# Minibinder variants against a DUF4351 domain-containing protein

The starting design was an 86-residue minibinder that sat with helices 2 and 3 against its target, a DUF4351 domain-containing protein from Nostocales (possibly one domain of it). All structures and binding outcomes here were predicted, and none was measured.

Target sequence: MRESVIYQDIQQEKALSIVIRQLRRKVGTVPPAQLLKIQALDSTQLDDLAEALLDFSDLTDLEAWLAQNQS

Starting design: FRREIKIIKRQIKEVARLLKEIKSPFIRRFLARRKNRYVRIFQMVLDQLRNGEESASTILSSFLMLIPLLSELRDRIREVIAEEND

Predicted starting complex, target first:
Amino acid sequence: MRESVIYQDIQQEKALSIVIRQLRRKVGTVPPAQLLKIQALDSTQLDDLAEALLDFSDLTDLEAWLAQNQS
Amino acid sequence: FRREIKIIKRQIKEVARLLKEIKSPFIRRFLARRKNRYVRIFQMVLDQLRNGEESASTILSSFLMLIPLLSELRDRIREVIAEEND
């Protein structure tokens, strides 16, 4: 099977969609500034967020995580 | 913020135009979904600006983050078009 460049994008977009959905359940509505930071994460950072969000209680936990994982 | 908004609106229009050039319906729909997500985030930032619910520096930062994301999407669409036409 031959994989195009778009296949990697599909997997990243699926992971992103799941993470955003789970974040909404854990912390409620995510503001656009934070959505943009999440959108810019690479695949390793997104995997880390997917694990960390299991322990989030509110938006402050997301804000703290993003502040530590910027750049 | 008029300059950043003008740039982003132009980027969205260009992305929408380029999406029409993609031959594969599946790839076109996938990339259109990504464009629509950026459009929704842009609308959310515009709502924050209108409502005064967010600081000017955060709003500016949000606009400045959207610009490279839309540029990356445009470049990906151009790559797909080039690949389909080879």
């Amino acid at each position: 099977m031959r994989e195009s460049v778009i296949y990697q994008d599909i997997q990243q977009e699926k992971a992103l969609s799941i993470v955003i959905r789970q974040l909404r359940r854990k912390v409620g509505t995510v503001p656009p500034a934070q959505l943009l930071k999440i959108q810019a994460l690479d695949s390793t950072q997104l995997d880390d967020l997917a694990e960390a969000l299991l322990d989030f209680s509110d938006l402050t936990d997301l804000e703290a995580w993003l502040a530590q994982n910027q750049s | 913020f008029r300059r950043e908004i003008k740039i982003i609106k132009r980027q969205i229009k260009e992305v929408a135009r380029l999406l029409k050039e993609i031959k594969s319906p599946f790839i076109r729909r996938f990339l259109a979904r990504r464009k629509n997500r950026y459009v929704r985030i842009f609308q959310m930032v515009l709502d924050q600006l209108r409502n005064g619910e967010e600081s000017a520096s955060t709003i500016l930062s949000s606009f400045l983050m959207l610009i490279p994301l839309l540029s990356e999407l445009r470049d990906r669409i151009r790559e797909v078009i080039a690949e389909e036409n080879d």

Binder F26, I27, F30 and L31 covered target I6 and I10, while binder R34, R37 and R76 formed salt bridges to the nearby acidic pair, target D9 and E13. A second group, including binder I41, M44, M65 and L69, lay along the target helix from P32 to Q39. Each variant was built on the parent sequence, meaning the best design up to that point.

1. R34H replaced a helix 2 arginine that formed salt bridges with target D9 and E13. The mutation likely made the binder looser than the parent sequence. H34 only grazed E13, and binder R37 switched its hydrogen bond from target Q39 to S17. Histidine, shorter and mostly neutral, probably could not stand in for arginine beside two acids.

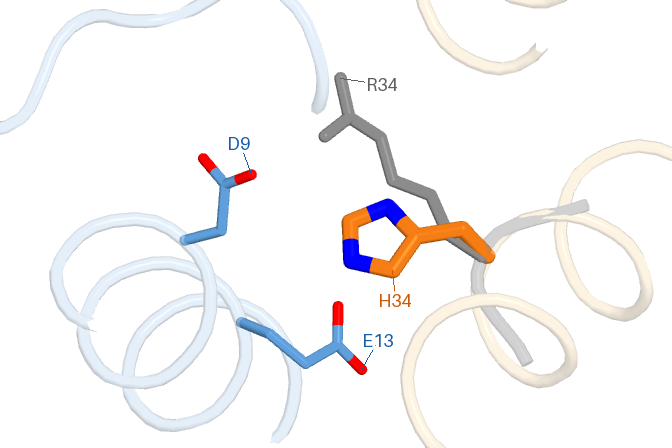
R34H beside target D9 and E13, with the old side chain gray, the new one orange and target residues blue. In every panel, a dashed line is a polar contact in that particular model; only those that persist from model to model count as bonds in the text.

2. I41L changed a helix 2 residue that rested on target P32, L35 and L36. Introducing it raised the predicted affinity. L41 kept those contacts and added target Q39, although binder Y38 lost its hold on Q39. Leucine branches farther from the backbone, which may have suited this surface better. I41L was carried forward.

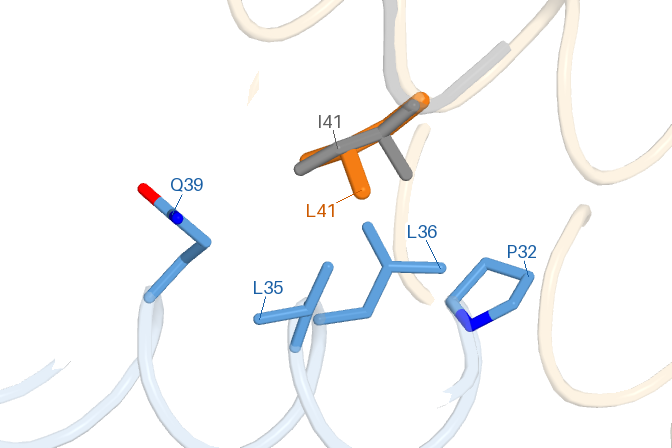
I41L with target P32, L35, L36 and Q39.

3. F30I removed a helix 2 ring that lay across target D9, I10 and E13. This variant was predicted to bind worse. I30 reached only I10, suggesting that the breadth of the ring was needed to span this stretch of target helix.

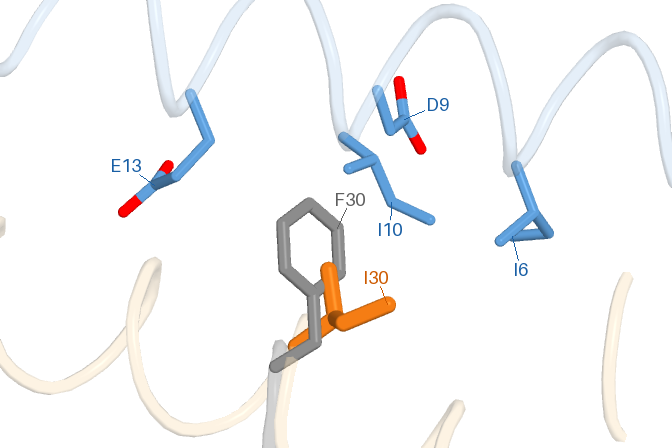
F30I with target I6, D9, I10 and E13.

4. M44E put an acid in place of a helix 2 methionine touching target P32. The prediction placed it level with the parent sequence, which was retained. E44 still touched P32, and binder E83 picked up target V5. The carbon stem of glutamate probably served as well as methionine's.

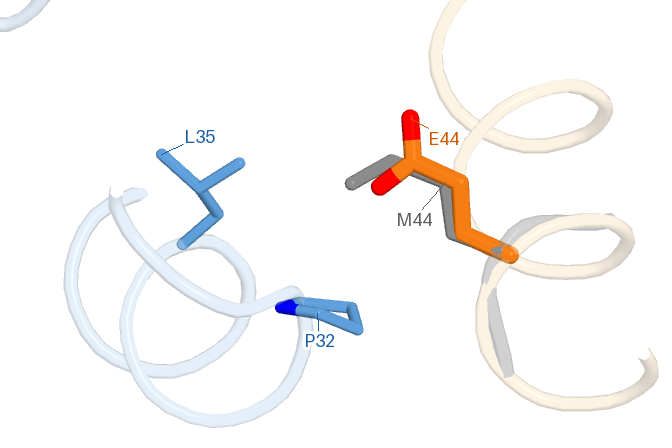
M44E near target P32 and L35.

5. S62V altered a helix 3 serine that brushed target A33 and L36. Binding was expected to be much weaker than the parent's. No reliable bound arrangement emerged, so there were no new contacts to interpret. The site may have lacked room for a larger side chain.

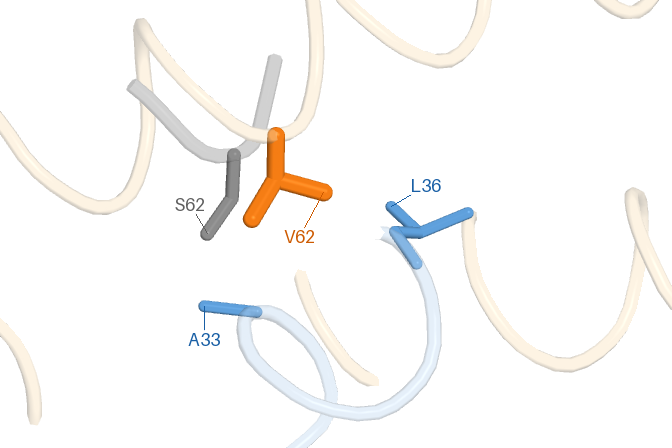
S62V near target A33 and L36.

6. S62L put leucine at the same serine, next to target A33 and L36. It likely made the binder far looser. L62 settled against both residues, while binder V45 lost target P32. As with valine, the added bulk may have kept the surrounding surfaces from seating properly.

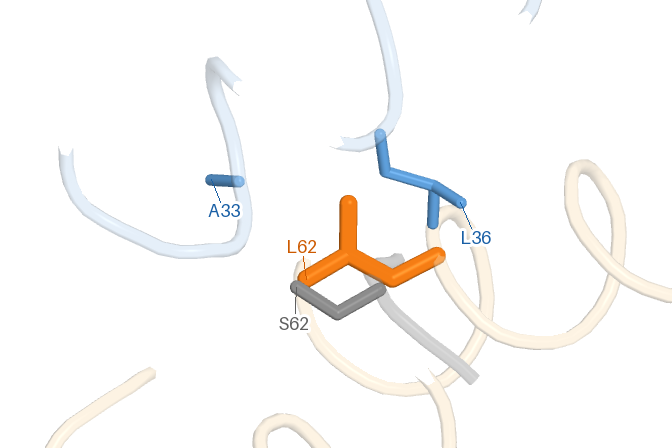
S62L near target A33 and L36.

7. R37D reversed the charge of a helix 2 arginine salt-bridged to target E13. Introducing it left the modelled affinity about the same, and it was not kept. D37 sat close to the like-charged E13, and binder R76 gained contact with target I6. The contacts did not explain why this apparent repulsion was tolerated.

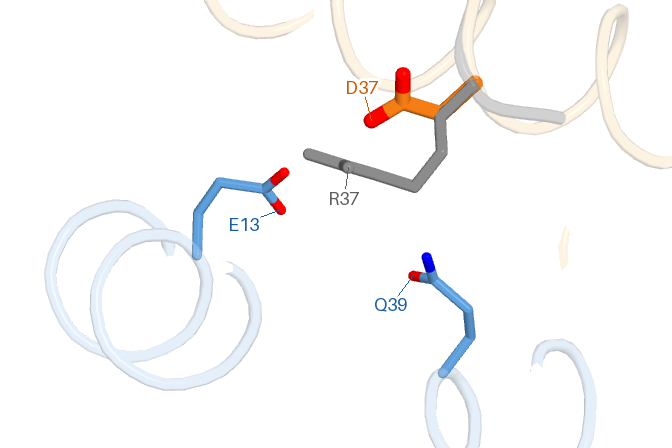
R37D with target E13 and Q39.

8. E79Q neutralised a helix 3 glutamate that leaned on target M1. The variant was predicted to bind about as well as the parent, which stayed in place. Q79 only skimmed target V5, so neither the charge nor the M1 contact seemed to contribute much.

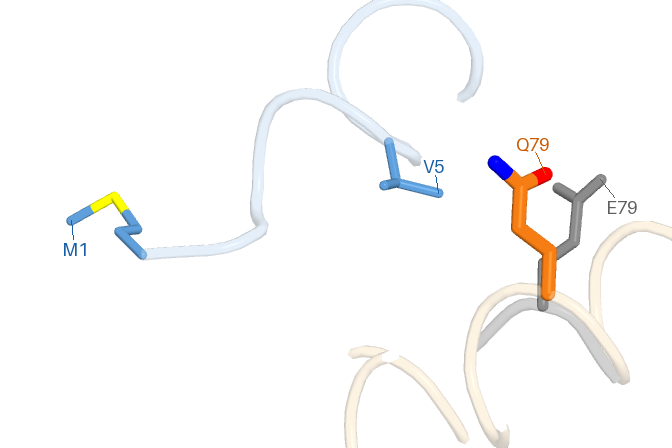
E79Q with target M1 and V5.

9. I27F enlarged a helix 2 residue in light contact with target I6. Its computed binding fell below that of the parent sequence. F27 made fuller contact with I6, and binder R34 regained a salt bridge to target E13. These gains did not account for the result.

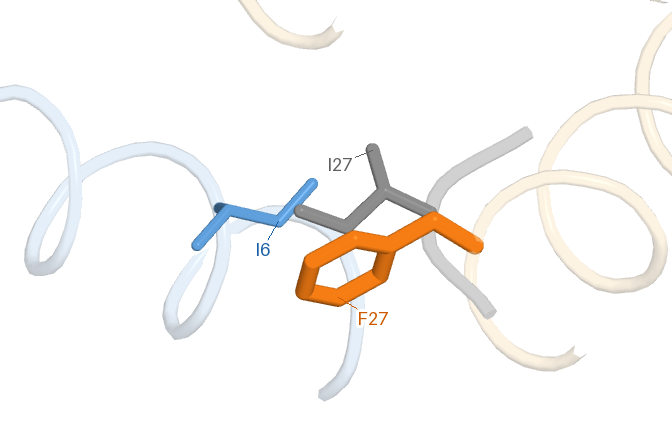
I27F beside target I6.

10. E79M exchanged the helix 3 glutamate on target M1 for a nonpolar side chain. Expected binding was on par with the parent's, and the mutation was left out. Like glutamine, M79 scarcely reached target V5, consistent with a peripheral position.

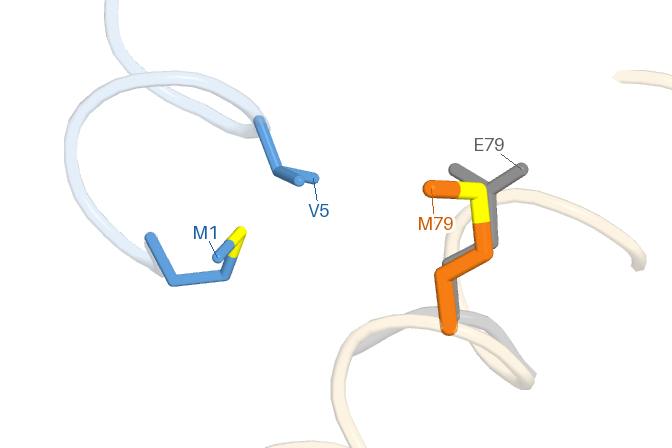
E79M with target M1 and V5.

11. R76N shortened a helix 3 arginine that lay against target V5 and formed a salt bridge with D9. It likely made the binder much looser. The variant could not be placed on the target with confidence. Asparagine presumably lacked both the reach and the charge to pair with D9.

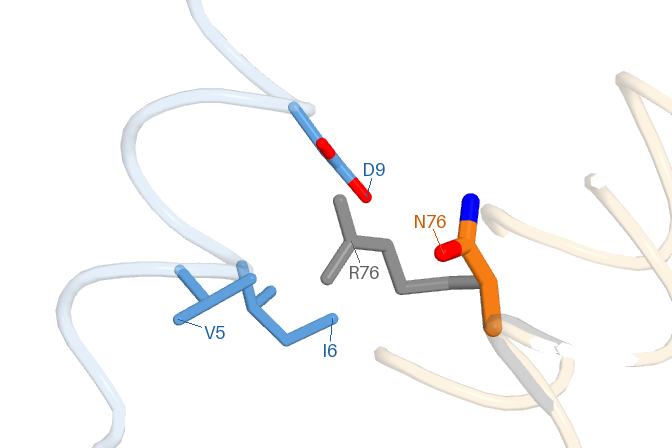
R76N, laid onto the parent's pose, with target V5, I6 and D9.

12. L41K brought a charge to the helix 2 leucine nestled among target P32, L35, L36 and Q39. Introducing it sharply lowered the predicted affinity. The binding geometry became uncertain, plausibly because burying lysine's charge against a largely nonpolar patch is costly.

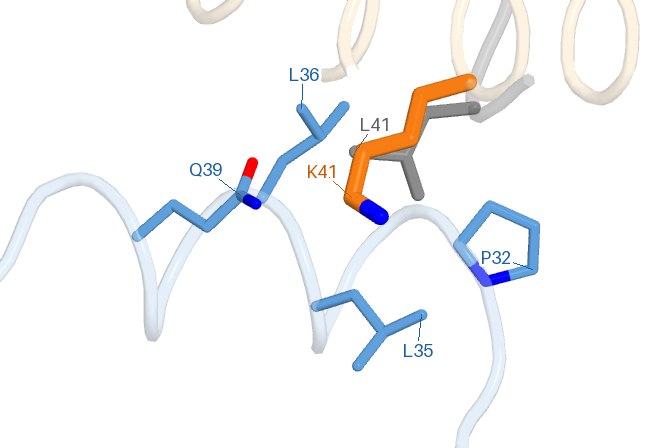
L41K with target P32, L35, L36 and Q39.

13. R37E put glutamate in place of the helix 2 arginine paired with target E13. As modelled, this variant bound about the same, and it was not adopted. E37 just brushed target Q39, while binder L69 gained target A40 and binder L41 lost Q39. With both acids tolerated, the R37 salt bridge appeared dispensable.

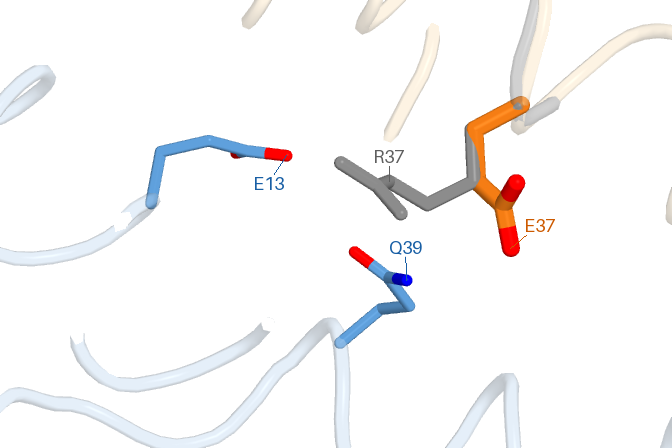
R37E with target E13 and Q39.

14. L41F set an aromatic ring where leucine met target P32, L35, L36 and Q39. The prediction put it far below the parent sequence. No dependable pose was found. Phenylalanine was probably too large or rigid, which suggested that shape mattered here as well as hydrophobicity.

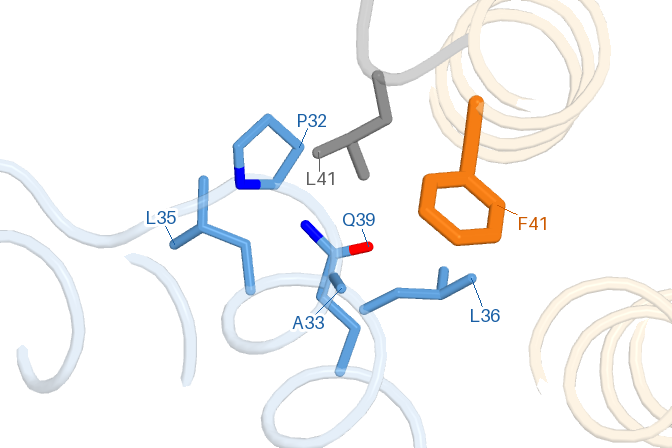
L41F with target P32, A33, L35, L36 and Q39.

15. E83H changed a glutamate near the end of helix 3 that touched target M1 and R2. Binding was expected to be stronger than the parent's. H83 rested on target V5 instead, binder R76 gained a hydrogen bond to the V5 backbone, and binder Y38 returned to target Q39. The ring may have helped seat the target's N-terminal loop, and removing a negative charge near target E3 may also have contributed. E83H joined I41L in the parent sequence.

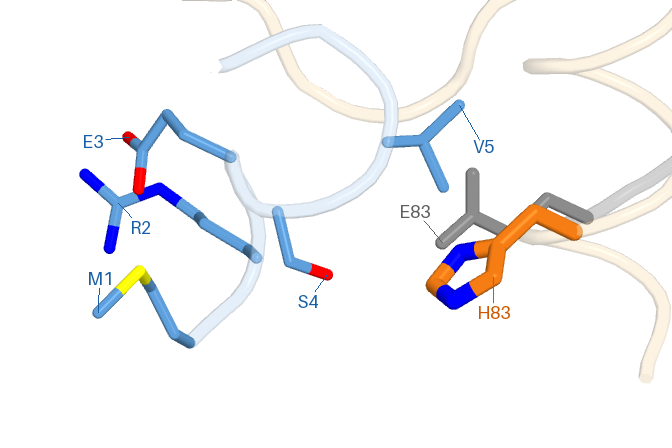
E83H with target M1, R2, E3, S4 and V5.

16. R34K substituted lysine for the helix 2 arginine, which in this parent paired with target D9. It likely made the binder looser. K34 bridged both D9 and E13, and binder M44 gained target L35. However, binder I27 lost target I6, binder Y38 lost target Q39, and binder R76 lost its hydrogen bond to target V5. Together with R34H, this suggested that arginine's length and hydrogen-bonding geometry mattered beyond its charge.

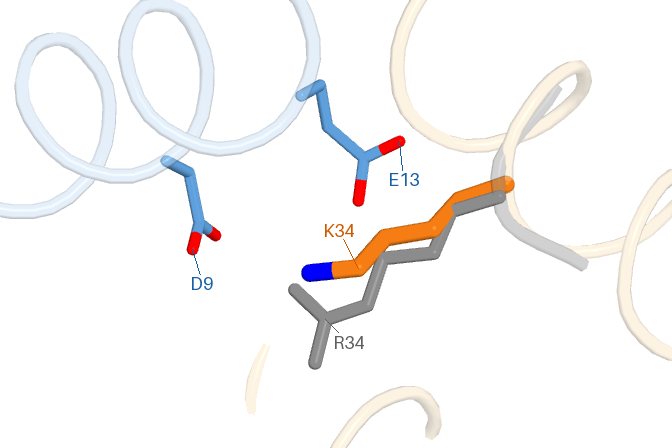
R34K beside target D9 and E13.

17. R76V replaced the helix 3 arginine that held target D9 and the backbone of V5. Introducing it greatly reduced the computed affinity. V76 hardly touched either residue, and binder I27, Y38 and H83 lost target I6, Q39 and V5, respectively. Like asparagine, valine was short and uncharged, and the wider losses suggested that R76 helped position the whole binder.

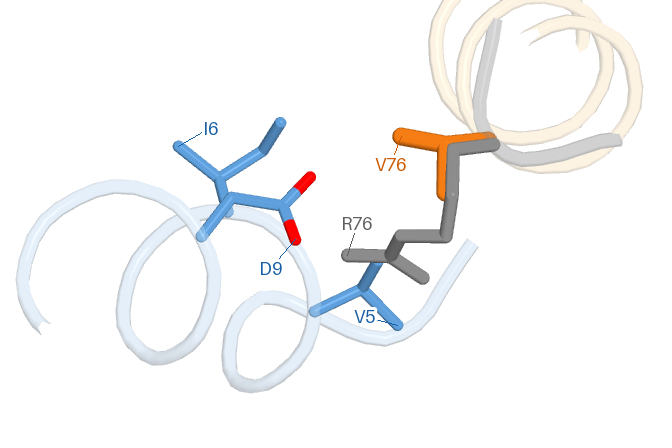
R76V with target V5, I6 and D9.

18. M44W placed a large ring at the helix 2 methionine on target P32. The variant was predicted to bind about equally well, so methionine stayed. W44 spread over target T29, P31 and P32. Since glutamate was also tolerated, this was probably an edge position where extra contact added little.

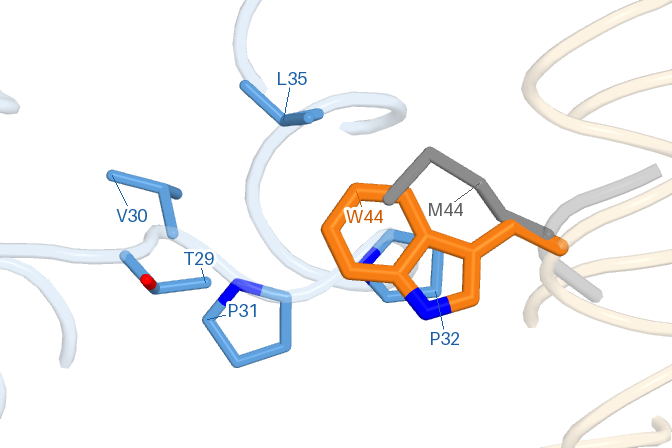
M44W with target T29, V30, P31, P32 and L35.

19. S24D added a charge at a binder loop serine with no consistent target contact. The prediction placed it level with the parent sequence, and it was not carried forward. D24 only glanced off target R2, probably too loosely to form a useful ion pair.

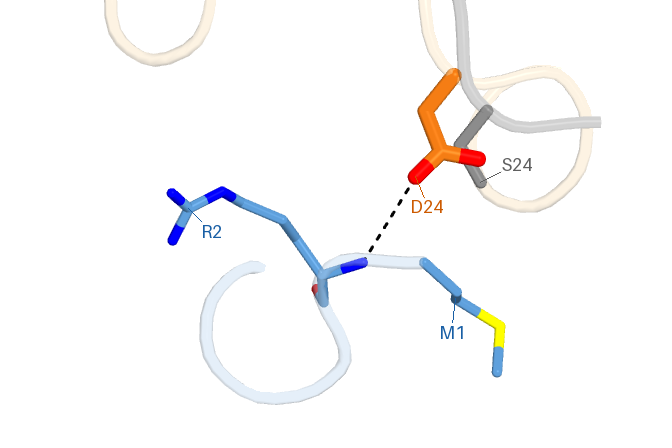
S24D near target M1 and R2.

The best design overall was I41L+E83H. It was predicted to bind far better than the starting design, and its interface was modelled with confidence.

Final design: FRREIKIIKRQIKEVARLLKEIKSPFIRRFLARRKNRYVRLFQMVLDQLRNGEESASTILSSFLMLIPLLSELRDRIREVIAHEND

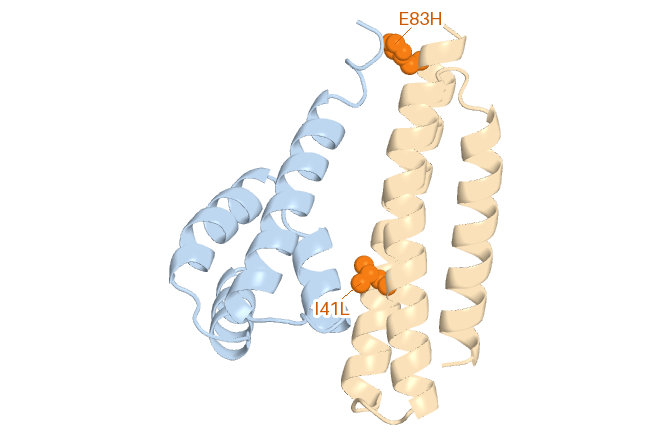
The final complex, with the target pale blue, the binder pale orange and the side chains changed by I41L+E83H as orange spheres.

Overall, the predictions favored a binder that engaged two regions of this target. Against the nonpolar patch of target P32, L35 and L36, they preferred leucine at binder position 41 to isoleucine, and strongly disfavored lysine and phenylalanine. Binder position 62, facing the same helix, did best as a small serine, with valine and leucine both predicted to be very costly.

In the region from target V5 to E13, the predictions favored arginine at binder position 76, where it held D9 and the V5 backbone, and arginine at 34, where even lysine fell short. They also favored a broad phenylalanine at binder position 30, isoleucine over phenylalanine at 27, and histidine over glutamate at 83, against target V5. Binder positions 24, 37, 44 and 79 accepted the mutations tried without clear predicted gain or loss. The changes to avoid were replacing R34 or R76, shrinking F30, adding bulk at 27 or 62, and putting a charge or a large ring at 41.